Student: What is the starting design, and how does it sit? The target is a PemK-like, MazF-like toxin of a type II toxin-antitoxin system from Lewinellaceae, possibly a single domain.

Target: MPPFTSTFNRYYVYALRPEVPLPFEFVCCLSSTELQPRYRVDNVTFAPLIPGGPYADNDPFRVPLDPVPGNNGLRITRRMYVAVDALQTIKKDVFLPSSLGRVSATEEREIREKLAAWLGLLPVGDSDRDRSIDTLAAKE

Starting nanobody: EVQLQASGGGLVQAGGSLRLSCAASRSIRYIDFNGWYRQAPGKQRELVASIRSAGRTYYPDSVKGRFAISRDNAENTVYLQMNSLKPEDTAVYYCNTKTLYGGDFWGQGTQVTVSS

Backbone model:
């Protein structure tokens, strides 16, 4: 019988089970919340969190997450950074099923922007923009 | 190239203690896992301690309360304190460092032999 797997919510932070020897402790789920139960997905795509340091503040592919106390907060103990350039997909069962909470709207926006830049994704909703003008002046 | 050097093994009587060290030849960036594994002849390698860069540790039940892992970032060294040693702790002990971008470094091992 296939097991029923929990839905991991996009932009929620999850912790790796302590016994799993992978090189990260916390992850930010990037998988679609809606598609997982629809297709009975048992894996998750995520960006890992790393601890802070002077280089993380200046890295264009790091997004700072700050602790937010309380049941509706983000229950990390210190500032950590989402590494949008280190995406991985693995089975959900290596993670504890309860999340530590959700990133803020500002943090989500920054994750989306840096992830789109890393992956070469185009902005949505700009049907009238002429891309040729962007290359015309300053770079030629 | 990064090299890990495990040391501190030896022969010890049951109930005794040893402290293993794992020194890196240079600083390693983006470490988020340091582990000690052991392997006895004819058995599979098993994780006996790990520490994350944020300080969280893990031990399986077989060694919990007897083993303690620690990390000294200034010296690029990870330690395993082993107390109340038993003959079943006899094994080659290997240190391991994993990094965010796929680095996976192993020491050559140090023999621990616990006599009754």
């Amino acid at each position: 019988m296939p097991p029923f797997t929990s839905t991991f919510n996009r932009y929620y932070v999850y912790a790796l089970r302590p016994e799993v020897p992978l090189p990260f402790e916390f992850v930010c789920c990037l998988s679609s919340t809606e598609l997982q139960p629809r297709y009975r997905v048992d894996n998750v795509t995520f960006a890992p969190l790393i601890p802070g340091g002077p280089y993380a503040d200046n890295d264009p592919f790091r997004v700072p997450l700050d602790p937010v106390p309380g049941n509706n907060g983000l229950r990390i103990t210190r500032r950590m950074y989402v590494a949008v350039d280190a995406l991985q997909t693995i089975k959900k069962d290596v993670f504890l099923p309860s999340s530590l909470g959700r990133v803020s709207a500002t943090e989500e926006r920054e994750i989306r922007e840096k992830l789109a830049a890393w992956l070469g994704l185009l902005p949505v909703g700009d049907s009238d923009r002429d891309r040729s003008i962007d290359t015309l002046a300053a770079k030629e | 190239e990064v090299q890990l050097q495990a040391s501190g093994g030896g022969l010890v009587q049951a109930g005794g203690s040893l402290r293993l060290s794992c020194a890196a030849s240079r600083s390693i960036r983006y470490i988020d896992f340091n582990g000690w594994y052991r392997q006895a002849p004819g058995k599979q390698r098993e994780l006996v301690a790990s520490i994350r860069s944020a300080g969280r540790t893990y031990y399986p039940d077989s060694v919990k309360g007897r083993f303690a892992i620690s990390r000294d970032n200034a010296e690029n060294t990870v330690y395993l304190q082993m107390n109340s040693l038993k003959p079943e702790d006899t094994a080659v002990y290997y240190c391991n460092t994993k990094t965010l971008y796929g680095g996976d470094f192993w020491g050559q091992g140090t023999q621990v032999t616990v006599s009754s």

Tutor: All structures and binding effects here are inferred by computation, not measured. Numbering is sequential along each chain, with no antibody scheme. CDR1 and CDR2 lie along the target's proline-rich loop, P18 to E25, with CDR2 also reaching P51. In CDR3, K98 touches that loop, L100 meets target P48, I50 and A86, and Y101 hydrogen-bonds to target R62 and D85.

Student: Give a verdict on D32N: tighter, looser, or the same binding?

Tutor: Predicted tighter, so it becomes the incumbent. In CDR1, D32 touches target P23 and F24 and hydrogen-bonds to the E25 backbone. N32 instead bonds to the P23 backbone, while binder F33 gains target L22 and P23. A neutral amide, able to donate hydrogen bonds, may suit this largely nonpolar loop better.

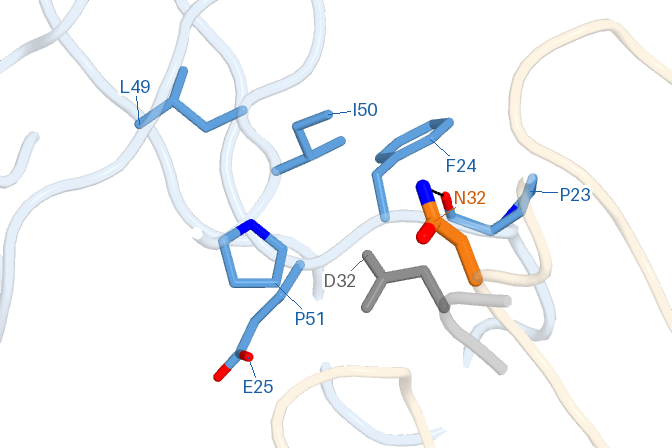
D32N near target P23, F24 and E25, with the old side chain gray, the new one orange and target residues blue. In every panel, a dashed line is a polar contact in that particular model; the description keeps to bonds found in a majority of the models.

Student: Predict the consequence of R29D+A54F for target engagement.

Tutor: Probably stronger engagement, and both mutations carry forward. In CDR2, A54 only grazes target E25 and R78, whereas F54 nestles against F26, L49, I50, P51, R78 and M80. Position 29 goes from brushing target Y55 to no lasting contact. Covering that mostly hydrophobic patch is the likelier explanation, though this pair cannot isolate it.

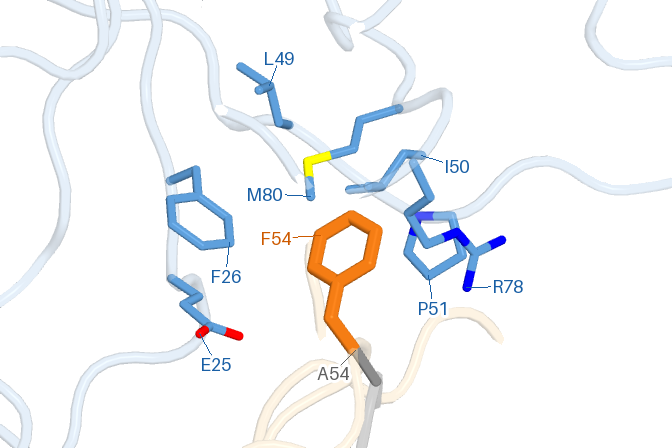
A54F among target F26, L49, I50, P51, R78 and M80.

Student: Does binding rise after F54H+R56K?

Tutor: No, it is predicted to stay flat, and the incumbent stands. H54 gives up the patch, just skimming target R78, while K56 preserves the salt bridge to target E25. Binder N32 loses target P23, but binder I31 gains I50 and P51. That may compensate, although the contacts don't fully explain so little change.

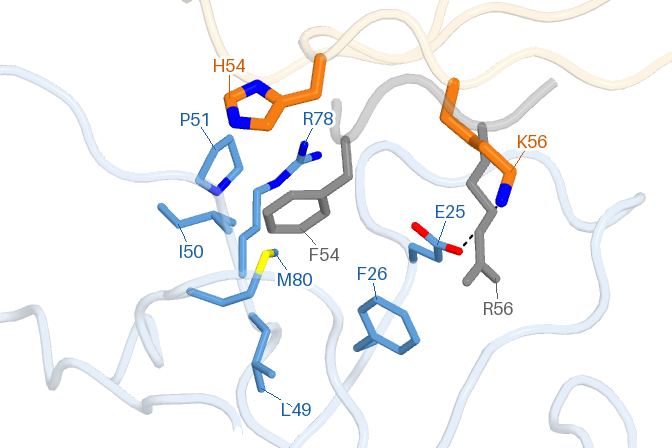
F54H+R56K beside target E25, P51 and R78.

Student: How is binding affected by N32D+Y58N?

Tutor: Very negatively in the prediction, so neither is kept. No reliable bound arrangement emerges. The pair removes the amide bonded to target P23 and the CDR2 ring resting on target P18 and E19. Since the starting design binds in the model with D32, losing Y58 is suspect, but the effects aren't separated.

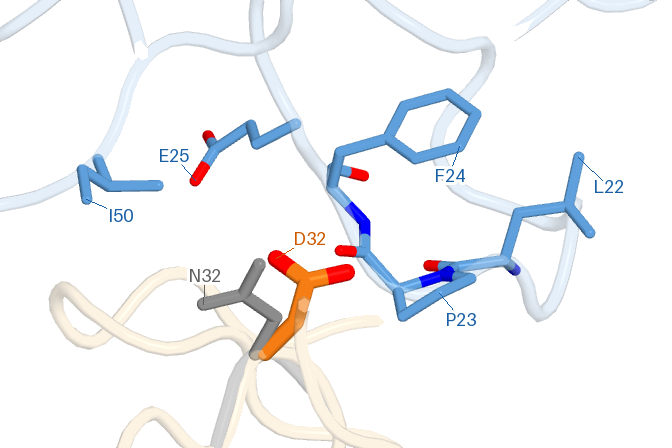
N32D overlaid on the incumbent's pose, near target P23, F24 and E25.

Student: And Y58L alone: tighter, looser, or the same?

Tutor: Looser, as modelled, so Y58 stays. Leucine keeps target E19 but loses P18. Aromatic faces stack well against proline rings, which may be why a smaller hydrophobic side chain is insufficient.

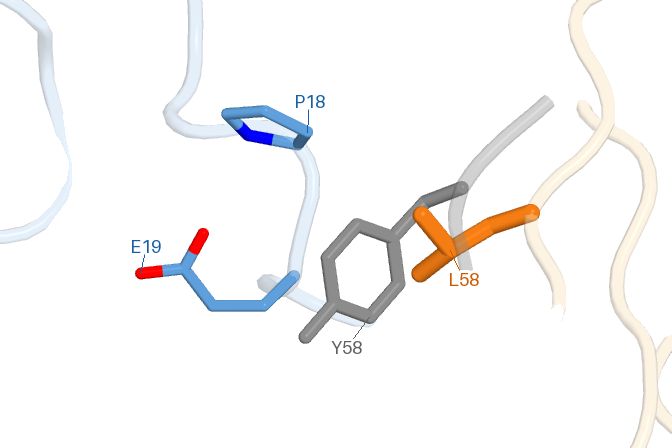
Y58L beside target P18 and E19.

Student: What should S53D do to engagement?

Tutor: Probably nothing much, and it isn't adopted. Serine and aspartate both touch target P51 from CDR2. The added charge finds no partner, and this spot seems to tolerate either small polar residue.

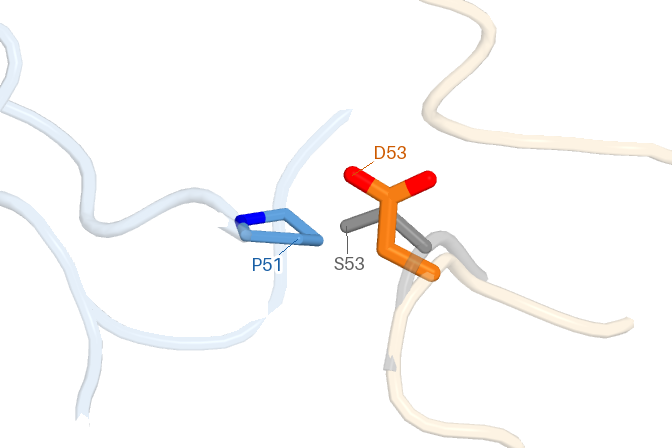
S53D next to target P51.

Student: Determine whether binding rises after F54V+K98F.

Tutor: No, predicted binding falls, and the incumbent holds. V54 reaches only target E25 and P51. In CDR3, F98 adds target L22 to the lysine's P23 contact. Binder I31 gains target I50, but N32 loses P23 and S53 loses P51. Valine may be too short for the patch, though either mutation could contribute.

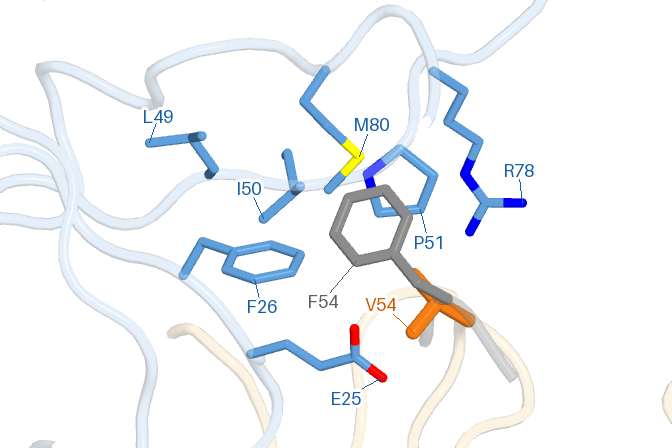
F54V against target E25, F26, P51 and M80.

Student: How does K98R affect binding?

Tutor: It doesn't really, by the prediction, so K98 remains. Arginine trades the contact with target P23 for one with P21, including a backbone hydrogen bond. An extra hydrogen bond need not pay, perhaps because its partners must first shed water.

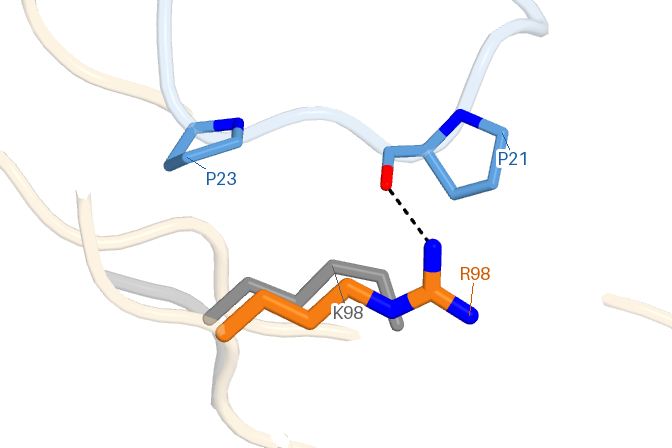
K98R near target P21 and P23.

Student: Your verdict on R52W?

Tutor: Predicted tighter, making a new incumbent. In CDR2, R52 hydrogen-bonds to the target backbone at P18, V20, L22 and F24, and touches E25. W52 retains the L22 and F24 bonds and lies against L16, P18, F24 and E25. Binder R56 also gains target P18. The broad indole probably buries nonpolar surface while still offering a hydrogen-bond donor.

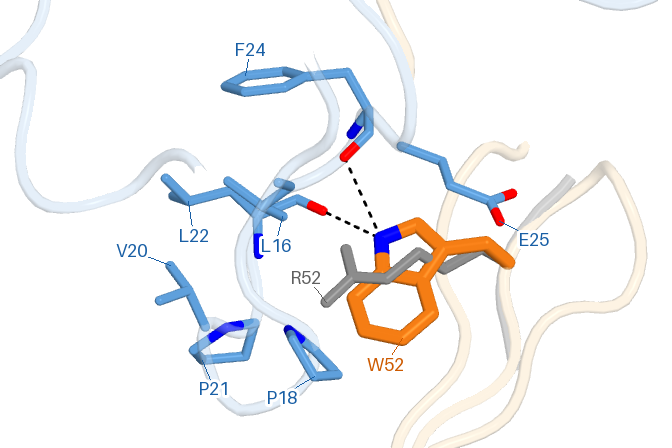
R52W along target L16, P18, L22, F24 and E25.

Student: What follows for engagement from R56S+L100I?

Tutor: Probably stronger engagement, and both join the incumbent. R56 by now bonds to the target's L16 backbone and touches P18 and E25, whereas S56 simply hydrogen-bonds to E25. I100 meets the same target P48, I50 and A86 as leucine, and binder F33 gains target L22. A subtly better fit is plausible, but neither mutation can take the credit alone.

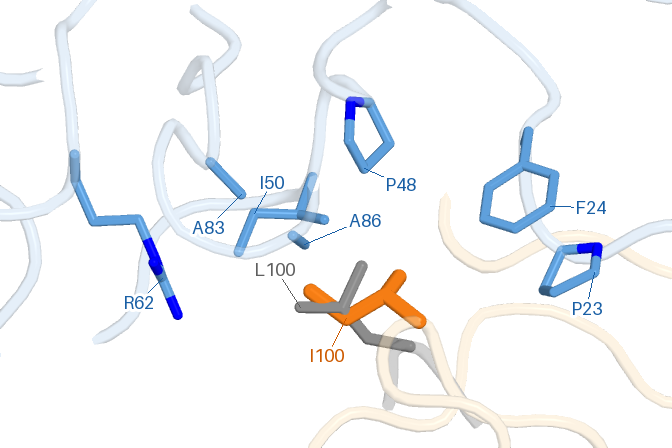
L100I among target P48, I50 and A86.

Student: Does F54A raise binding?

Tutor: No, it falls in the prediction, so F54 stays. Alanine leaves the patch uncovered, merely brushing target E25, P51 and R78, and binder I100 loses target A86. This single mutation shows that the phenylalanine itself contributes, probably by burying hydrophobic surface.

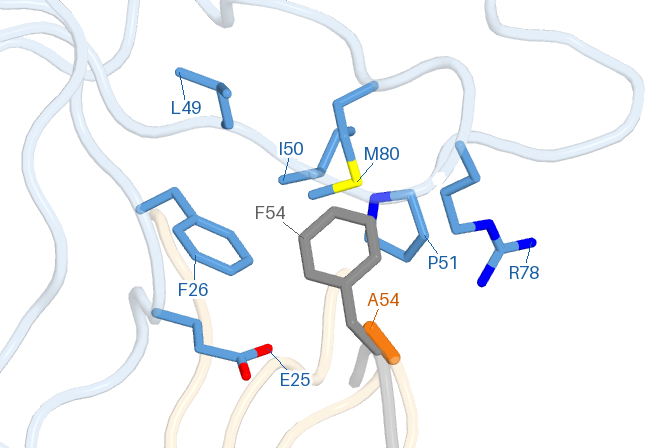
F54A facing target F26, L49, I50, P51, R78 and M80.

Student: How is binding affected by W52R+Y101G?

Tutor: Very negatively, as computed, and both are dropped. R52 bonds to the target's V20 backbone and keeps E25, but lacks tryptophan's contacts with L16 and P18. G101 abandons target R62, D85 and A86. Binder N32 and I100 also lose some hold, although F54 gains target E25. Weakening separate anchors together may explain the size of the drop.

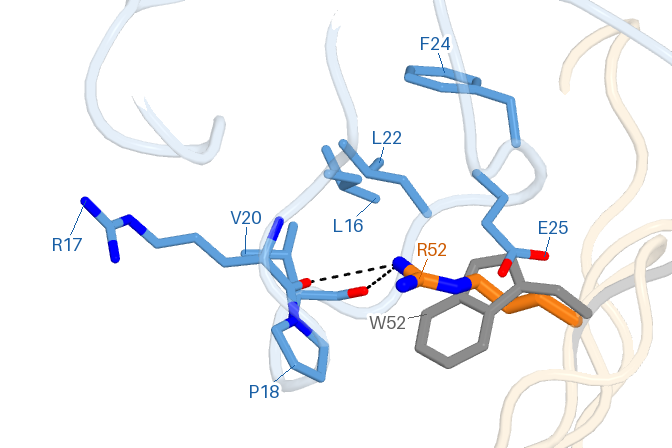
W52R beside target L16, P18, V20 and E25.

Student: Tighter, looser, or the same with F54N+S56R?

Tutor: Predicted much looser, leaving the incumbent in place. N54 exchanges the hydrophobic patch for a hydrogen bond to target E25, and R56 forms a salt bridge with that same glutamate. The binder shifts, and its W52 loses target L16, P18 and E25. These polar links apparently cannot replace the lost packing.

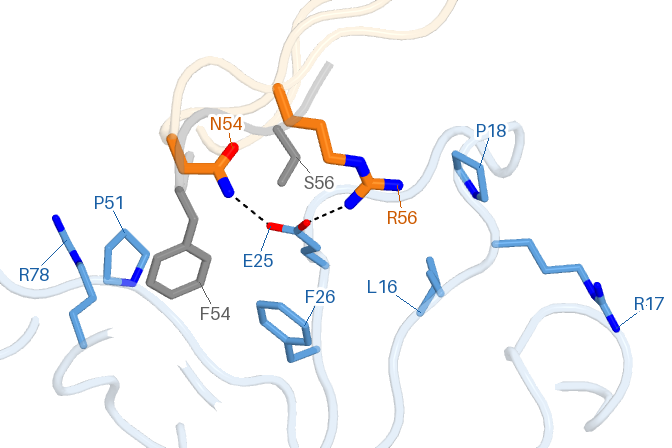
F54N+S56R around target P18, E25, F26 and P51.

Student: What do you expect of engagement with Y30L?

Tutor: Probably no change, so Y30 stays. This CDR1 tyrosine hardly reaches target R62, and leucine makes no persistent contact. Binder F54 gains target E25 and I100 gains F24, while N32 loses its bond to P23. Position 30 looks peripheral.

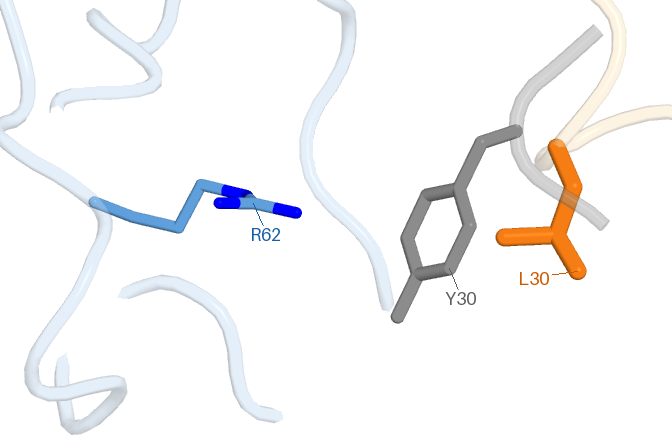
Y30L near target R62.

Student: Determine whether W52I+F54Y raises binding.

Tutor: No, modelled binding falls, and neither is kept. I52 touches only target F24 and has no side-chain donor to replace tryptophan's bond to L22. Y54 retains only P51 from the patch. Among other rearrangements, binder N32 loses target P23 and I100 loses P48. Both CDR2 anchors seem weakened, so the blame can't be divided.

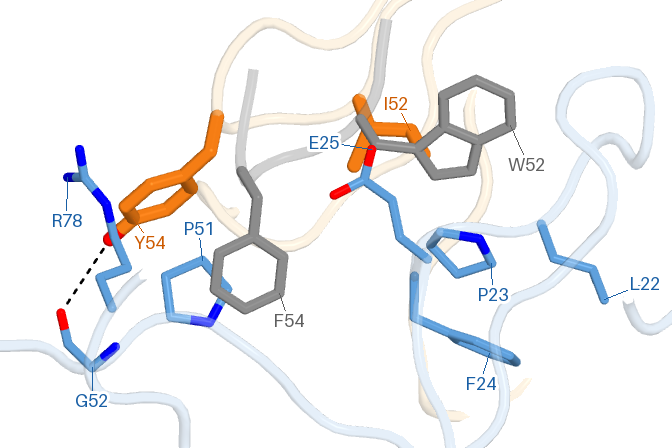
W52I+F54Y near target L22, F24, E25 and P51.

Student: What is the effect of Y58L+Y101H?

Tutor: Strongly negative in the prediction, with no dependable placement on the target, so the incumbent stands. Y58L already looks costly alone. Histidine is shorter than tyrosine and may fail to span target R62 and D85, but without a trustworthy structure that remains a guess.

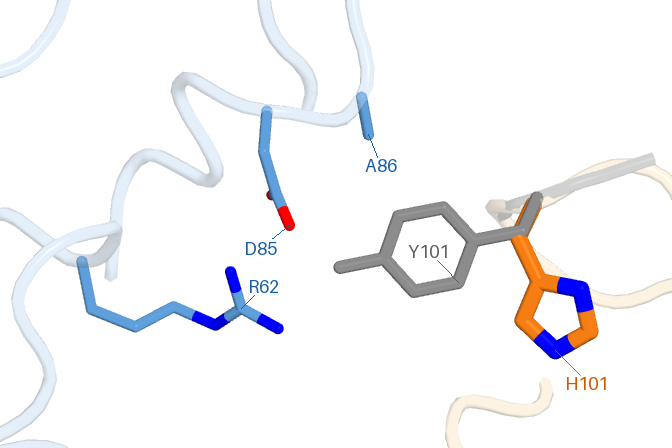
Y101H overlaid on the incumbent's pose, beside target R62, D85 and A86.

Student: Give a verdict on F54Y+Y101W.

Tutor: Predicted looser, so both are set aside. Y54 bonds to the target's I50 backbone and keeps much of the patch, but loses F26 and L49. W101 still touches target D85 and A86, without tyrosine's hydrogen bonds to R62 and D85. Binder K98 and I100 gain contacts, while N32 loses its bond to target P23. Staying aromatic at both positions seems insufficient, though either mutation could be responsible.

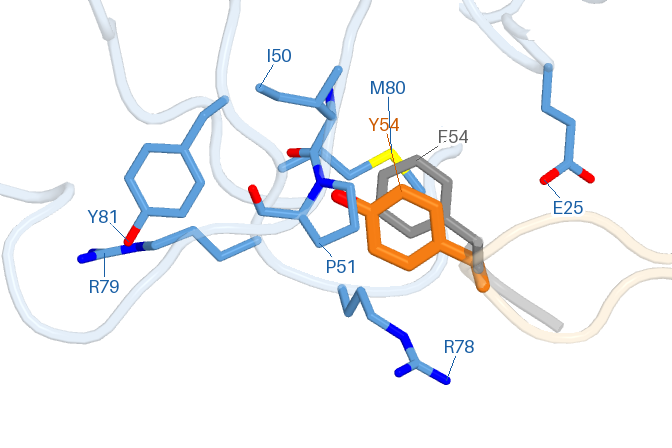
F54Y against target I50, P51, R78 and M80.

Student: Which candidate is best overall?

Tutor: The one carrying R29D+D32N+R52W+A54F+R56S+L100I. It is predicted to bind far better than the start, with a confidently modelled interface.

Final nanobody: EVQLQASGGGLVQAGGSLRLSCAASRSIDYINFNGWYRQAPGKQRELVASIWSFGSTYYPDSVKGRFAISRDNAENTVYLQMNSLKPEDTAVYYCNTKTIYGGDFWGQGTQVTVSS

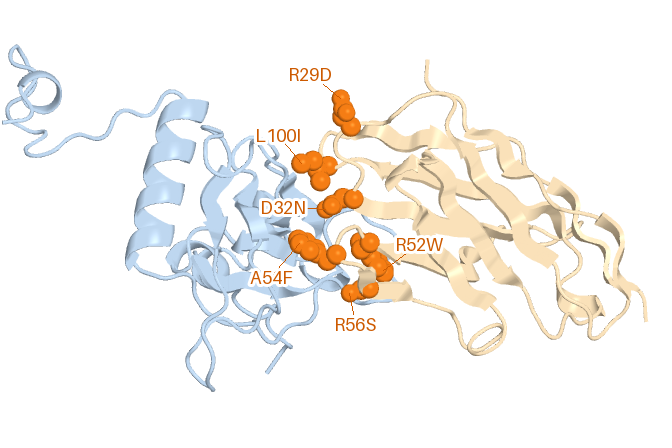
The whole final complex, with the target pale blue, the binder pale orange and side chains that differ from the start as orange spheres.

Student: So what does this target want from a binder?

Tutor: The predictions favor aromatic rings in CDR2: tryptophan at 52 against target L16 and P18 and bonded to the L22 backbone, phenylalanine at 54 over the patch around F26, I50 and M80, and tyrosine at 58 on P18. In CDR1, they prefer a neutral amide at 32 beside target P23.

The best candidate also has a small serine at 56 by target E25 and a hydrophobic isoleucine at 100 by P48, I50 and A86, though their benefit appears only as a pair. Tyrosine at 101, linking target R62 and D85, looks worth keeping, although every replacement comes with another mutation. Positions 30, 53 and 98 tolerate the single substitutions tried.

The predictions argue against shrinking the aromatic anchors or trading their packing for polar contacts to target E25. Histidine at 54, paired with lysine at 56, is tolerated but brings no gain.